Q: What surface of the target, a MADS-box domain-containing protein from flowering plants, does this nanobody come to cover?

A: One face of a helix, a neighboring strand and the loop just beyond it. All structures and outcomes here are computed predictions, not measurements.

Q: The target sequence is: MGRGKIAIQRIDNSSSRQVTFSKRRKGLIKKAKELAILCDAEVGLAIFSSTAKLYEFASTSSLNQTWQKIPKDKEWGIKMRKSSGR

The starting nanobody is: QVQLVESGGGLVQAGDSLTLSCAASGRTSSINEYGWFRQHPGKEREFVASISWSGDSTYYADSVKGRFTISRDDVKNMVYLQMNSLKPEDTAVYYCAALVGYFISTTEDGYDYWGQGTQVTVSS

Numbering runs sequentially along each chain, not by an antibody scheme, and substitutions are always in the binder. Take T106→S + T107→I, in CDR3. Neither threonine has known contacts, since the starting design has no reliable placement on the target. True or false: the pair weakens predicted binding.

A: True, predicted binding is weaker. This design cannot be placed reliably either, so contacts offer no explanation. The start remains the running best.

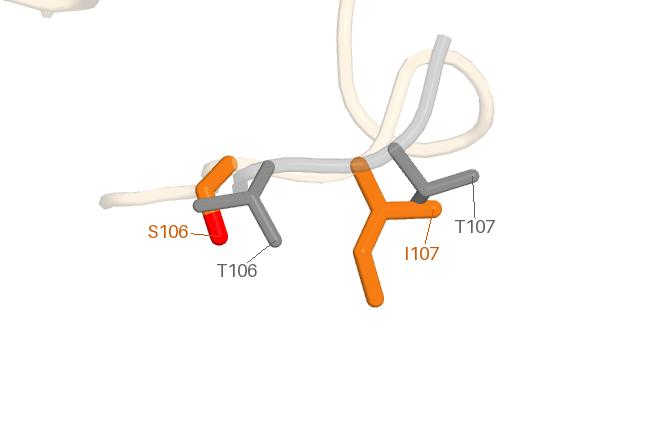
T106→S + T107→I, with the old binder laid onto the new pose and no target residue near enough to draw; close-ups show old side chains in gray, new ones in orange and target residues in blue. Only one of the repeated predictions is pictured each time, with dashes for its possible hydrogen bonds; the text follows the consensus of the predictions, so the two can differ.

Q: What does Y59→R + Y102→T + F103→L do to the strength of the complex? The first is in CDR2, the others in CDR3, and their contacts are likewise unknown.

A: It is predicted to weaken it. The binder's position stays uncertain, and the loss cannot be assigned to any one substitution.

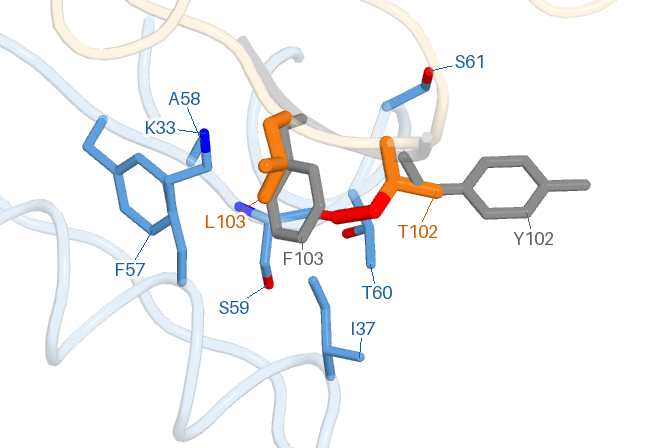
Y102→T + F103→L with target K33, I37 and F57 through S61.

Q: Evaluate I104→T, at another CDR3 residue without established contacts: better binder, worse binder, or equivalent?

A: A better binder, as modelled, and the new running best. A definite pose emerges, with T104 pairing its backbone with target A58 and resting against A58 and T60. A smaller, more polar side chain may suit this strand edge, letting CDR3 lie alongside it.

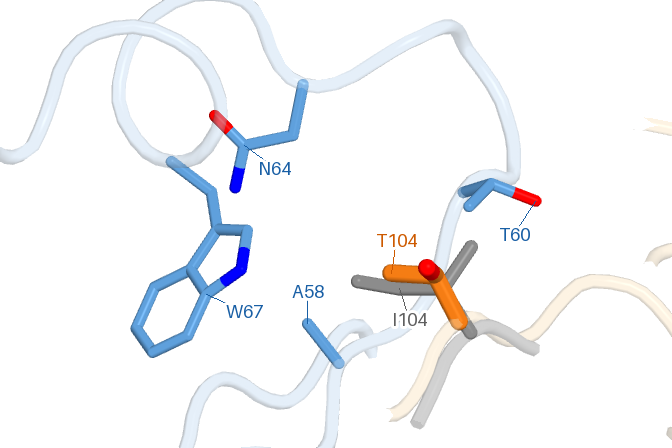
I104→T with target A58, T60, N64 and W67.

Q: Binder S105 hydrogen-bonds to the backbone of target E56 and sits against F57. Which better describes S105→Y: stronger than the running best, or weaker?

A: Much weaker, by prediction, and the pose becomes unreliable. Tyrosine probably cannot fit here, and its hydroxyl is too far out to replace serine's short bond.

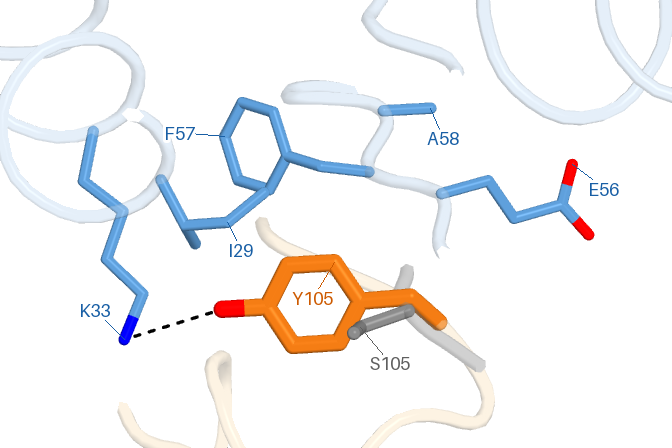
S105→Y with target I29, K33, E56, F57 and A58.

Q: Binder E33, in CDR1, has no lasting target contact, while T107 leans on target I29 and Y55. Sort E33→G + T107→D into stronger, weaker, or no change.

A: Far weaker in the model, with no settled placement. A charge against those nonpolar surfaces is a plausible cost, though glycine could also loosen CDR1.

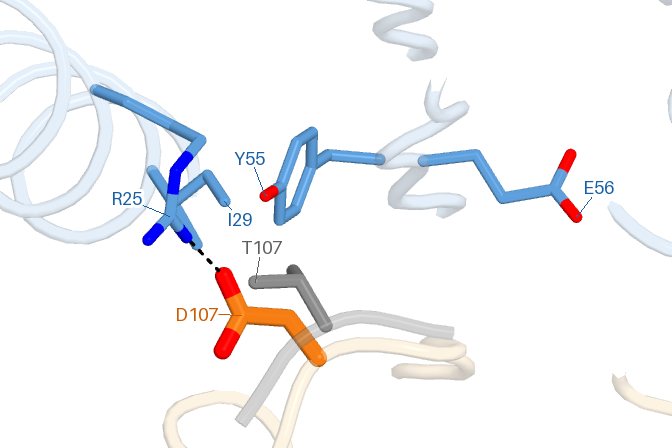
T107→D with target R25, I29, Y55 and E56.

Q: Binder F103 nestles among target K33, A36, I37 and F57. Is F103→W better, worse, or the same for binding?

A: Predicted to be much worse, with no trustworthy pose. This largely hydrophobic patch between helix and strand seems to accommodate a phenyl ring but not the larger indole.

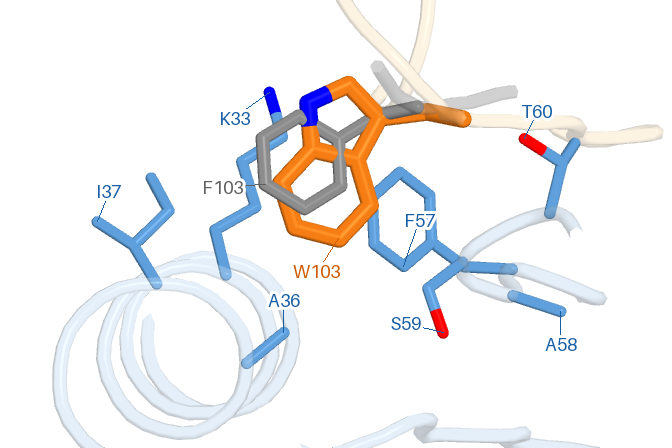
F103→W with target K33, A36, I37 and F57 through T60.

Q: Binder T106 rests on target E56 and bonds to its backbone through both main chain and side chain. D109 forms a salt bridge with target R25 and touches K26 and I29. True or false: T106→N + D109→E weakens predicted binding.

A: False, predicted binding becomes much stronger, and this is now the running best. N106 keeps the bonds to E56 and adds one to the backbone of target L54, while E109 retains aspartate's partners. The amide may fasten more of the strand and glutamate may reach R25 more easily, but their contributions cannot be separated.

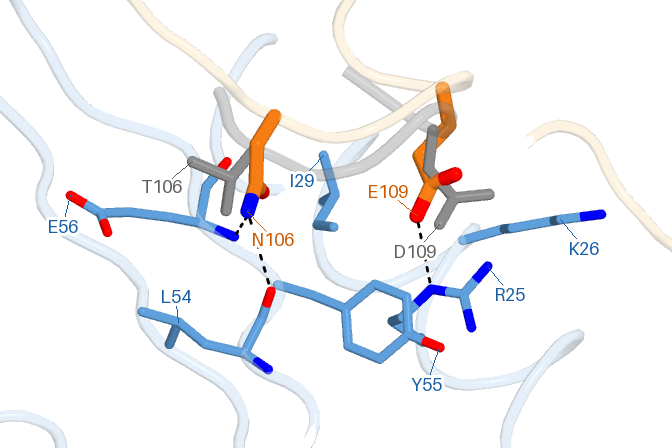
T106→N + D109→E with target R25, K26, I29 and L54 through E56.

Q: What does W53→E + N106→P + T107→G do to the complex? Binder W53, in CDR2, has no consistent contact; N106 bonds to target L54 and E56, and T107 touches I29 and Y55.

A: It sharply weakens predicted binding and leaves the placement uncertain. Proline lacks both the backbone NH and the side-chain amide, and glycine has nothing to pack with, so either could undo the strand pairing.

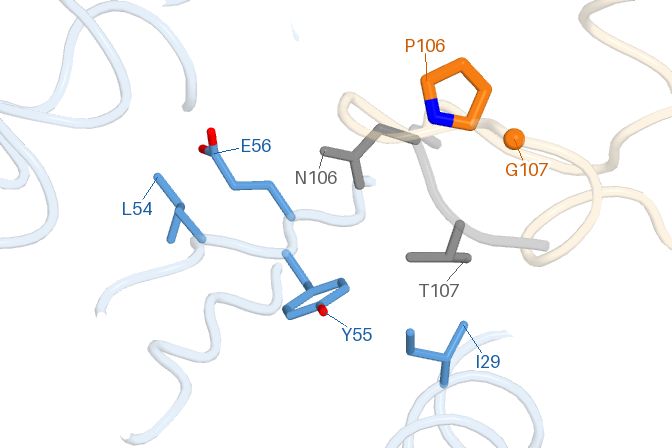
N106→P + T107→G with target I29 and L54 through E56.

Q: Binder W53 still has no steady partner, Y59 only grazes target Q68, and Y102 bonds through its backbone to target T60. Evaluate W53→R + Y59→R + Y102→T: better, worse, or equivalent?

A: Better, as computed, and it becomes the running best. Binder R59 gains a salt bridge with target E56, T102 preserves the backbone bonds, and R53 finds no steady partner. The new charge pair is a plausible but unisolated cause. Two of these substitutions fared worse earlier, alongside F103→L in the starting design, so context appears to matter.

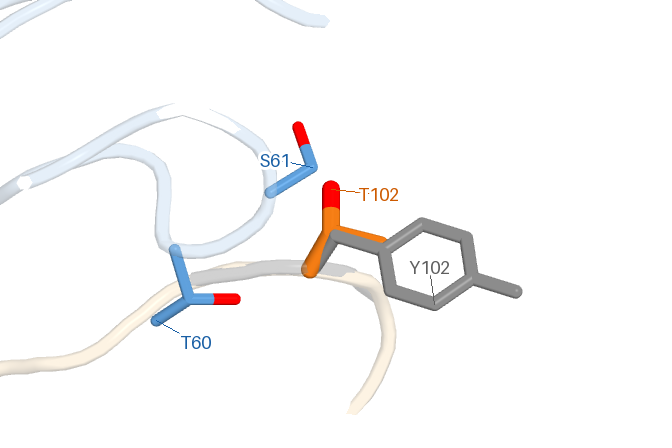
Y102→T with target T60 and S61.

Q: Binder F103 contacts target K33, A36, I37, F57 and S59; S105 holds E56 and F57; D112 forms a salt bridge with K33. Is F103→W + S105→W + D112→Q stronger or weaker than the running best?

A: Far weaker in the prediction, without a dependable pose. Tryptophan at 103 has already hurt alone, a second large ring probably crowds the strand, and glutamine removes a charge pair.

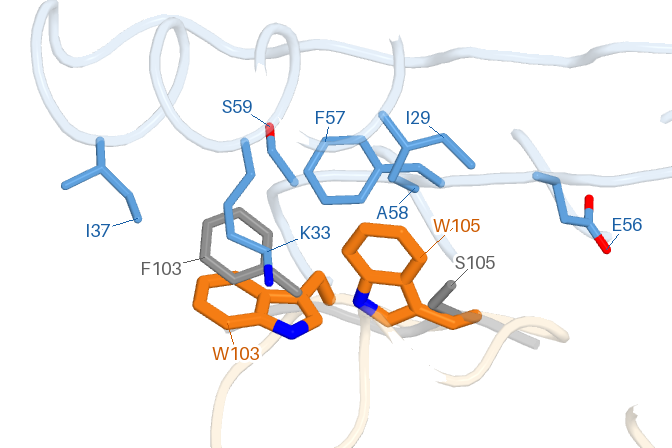
F103→W + S105→W with target I29, K33, I37 and E56 through S59.

Q: Binder T104 pairs with target A58 and packs against A58 and T60, while S105 bonds to E56 and touches F57. Where does T104→R + S105→G fall: stronger, weaker, or no change?

A: Much weaker, as modelled. R104 keeps the backbone bond but loses the packing, and G105 merely brushes E56 and F57. Backbone pairing seems to need support from well-fitting side chains.

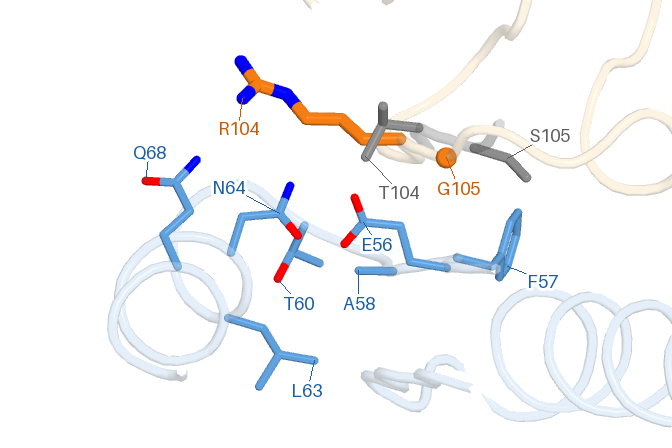
T104→R + S105→G with target E56 through A58, T60, L63, N64 and Q68.

Q: Binder N32, in CDR1, skims target T60, and the backbone of G110, in CDR3, bonds to target K33. Is N32→D + G110→L better, worse, or the same?

A: Its predicted binding is far worse. D32 has no stable contact, and L110 trades the K33 bond for packing on target I29 and F57. Binder R59 and T104 gain contacts with target N64, but framework residue E44 loses its hydrogen bond to target S22 and salt bridges with R25 and K26. Leucine may be levering the binder away from the helix.

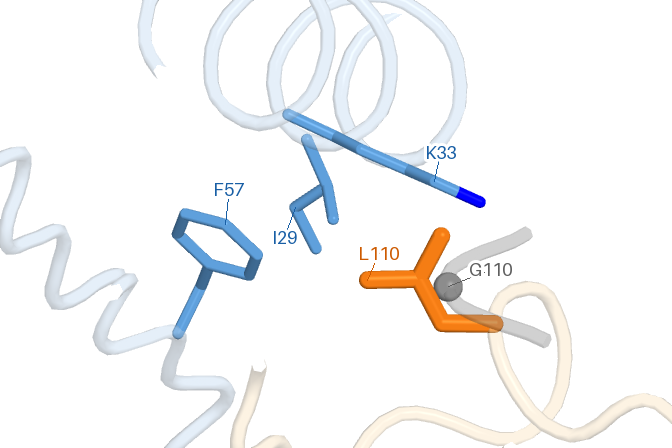
G110→L with target I29, K33 and F57.

Q: Binder F103 spans the patch between helix and strand, and T104 lies on target A58 and T60. True or false: F103→L + T104→I makes a weaker binder.

A: True, it is predicted to be weaker. L103 still touches target I37, F57 and S59 but no longer K33 or A36, suggesting an underfilled patch. I104 keeps threonine's contacts, although it reverses an earlier gain and may share the cost.

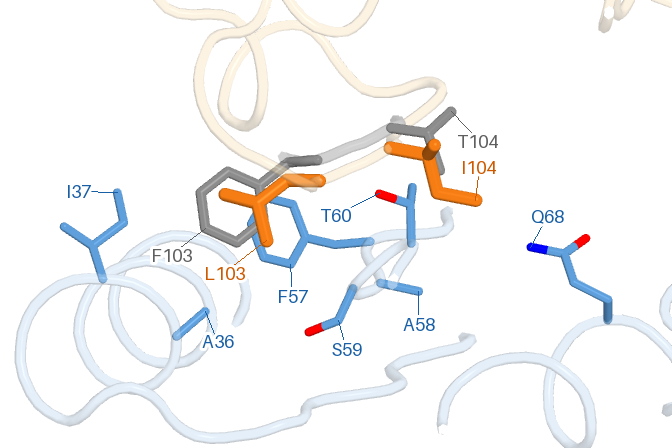
F103→L + T104→I with target A36, I37, F57 through T60 and Q68.

Q: Binder T107 sits against target I29 and Y55. What does T107→V do to the strength of the complex?

A: It greatly weakens it in the model. Valine has nearly the same shape and keeps both contacts, while binder E44 loses its salt bridge with target K26. That hardly explains so large a drop; threonine's hydroxyl may help shape the loop.

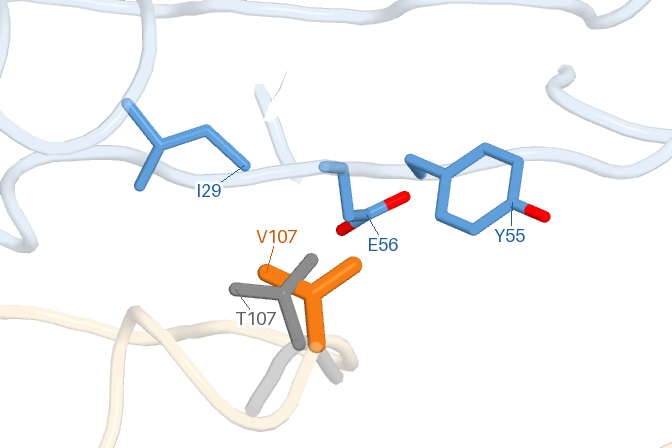
T107→V with target I29, Y55 and E56.

Q: Binder T102 bonds to target T60, N106 to L54 and E56, and D112 pairs with K33. Evaluate T102→Y + N106→I + D112→E: better, worse, or equivalent?

A: A much worse binder by prediction, with no clear pose. Isoleucine cannot make the amide's hydrogen bonds, which is one likely cause among three simultaneous changes.

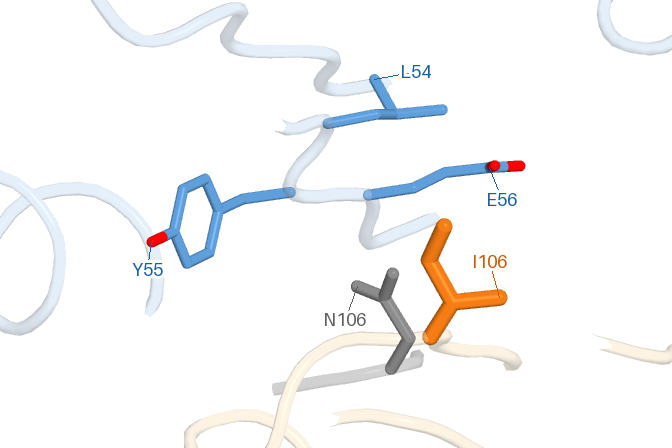
N106→I with target L54, Y55 and E56.

Q: Binder R59 pairs with target E56, S105 bonds to that residue's backbone, and E109 pairs with target R25. Which describes R59→S + S105→T + E109→R: stronger or weaker?

A: Far weaker, as computed, and it cannot be placed reliably. The substitutions remove the charges behind two salt bridges, and R109 probably repels target R25 and K26. Threonine's own effect at 105 remains unknown.

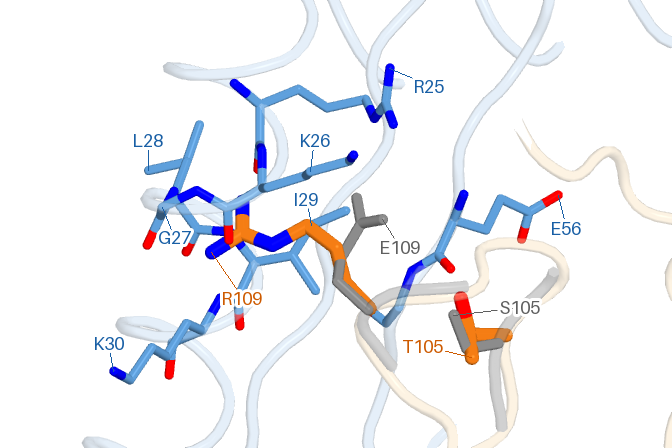
S105→T + E109→R, laid onto the earlier design's pose, with target R25 through K30, E56 and F57.

Q: Binder T104 rests on target A58 and T60, and S105 on F57 while bonding to E56. Sort T104→S + S105→L into stronger, weaker, or no change.

A: Predicted to be much weaker, with an uncertain pose. Serine gives up a methyl group for packing, while leucine adds bulk and removes a hydrogen-bonding hydroxyl. Either may matter.

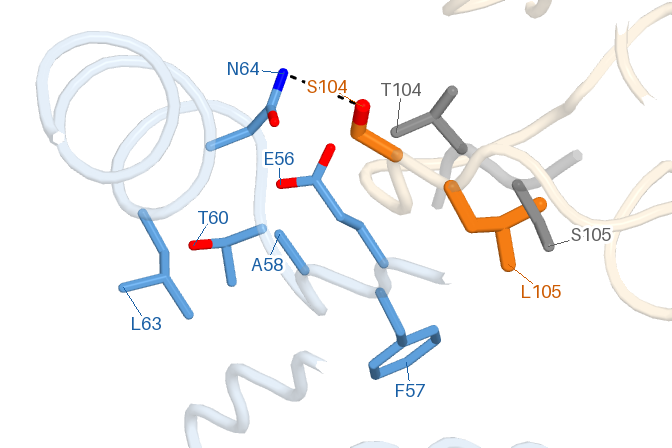
T104→S + S105→L with target E56 through A58, T60, L63 and N64.

Q: Binder L99, in CDR3, has only slight contact with target K33, and N106 bonds to the backbone of L54 and E56. Is L99→F + N106→L better, worse, or the same?

A: Far worse in the prediction, with no convincing placement. Leucine resembles asparagine in size but lacks its polar groups, which probably matters, though F99 could also disturb the loop.

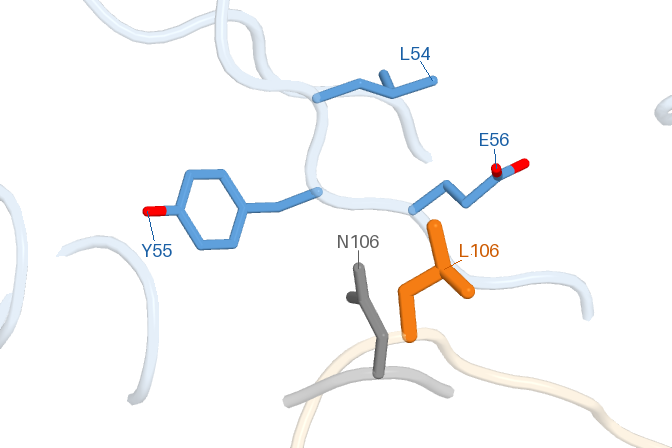
N106→L with target L54, Y55 and E56.

Q: Which design comes out best overall?

A: The one carrying W53→R + Y59→R + Y102→T + I104→T + T106→N + D109→E. Its predicted binding is far better than the start's, with moderate confidence in the interface.

Its sequence is: QVQLVESGGGLVQAGDSLTLSCAASGRTSSINEYGWFRQHPGKEREFVASISRSGDSTRYADSVKGRFTISRDDVKNMVYLQMNSLKPEDTAVYYCAALVGTFTSNTEEGYDYWGQGTQVTVSS

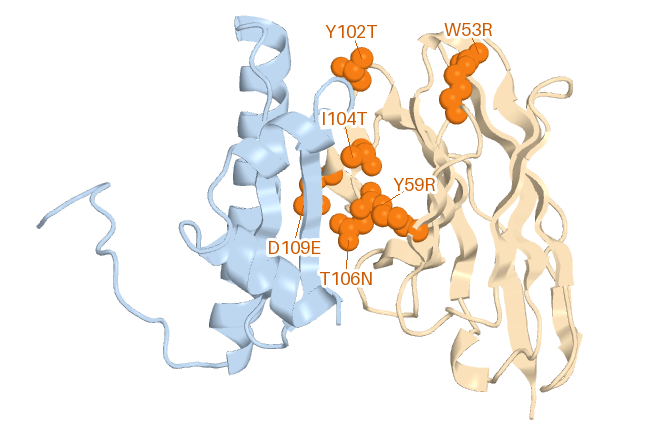
The whole final complex, with the target pale blue, the binder pale orange and side chains that differ from the start as orange spheres.

Q: What does this target want from a binder?

A: The predictions favor a CDR3 that runs along the target strand, with binder positions 102, 104 and 106 pairing backbones with target T60, A58 and E56. Compact polar side chains suit that stretch: threonine at 104 and 107, serine at 105 and asparagine at 106. Binder F103 fills the hydrophobic patch between helix and strand, and G110 leaves room beside the helix.

The predictions also favor complementary charges: binder E44, E109 and D112 facing target R25, K26 and K33, and binder R59 facing target E56. The clearest things to avoid are tryptophan at 103, a large ring at 105 and even valine at 107. Combined substitutions argue more tentatively against nonpolar residues at 106, positive charge at 109 and bulk at 110.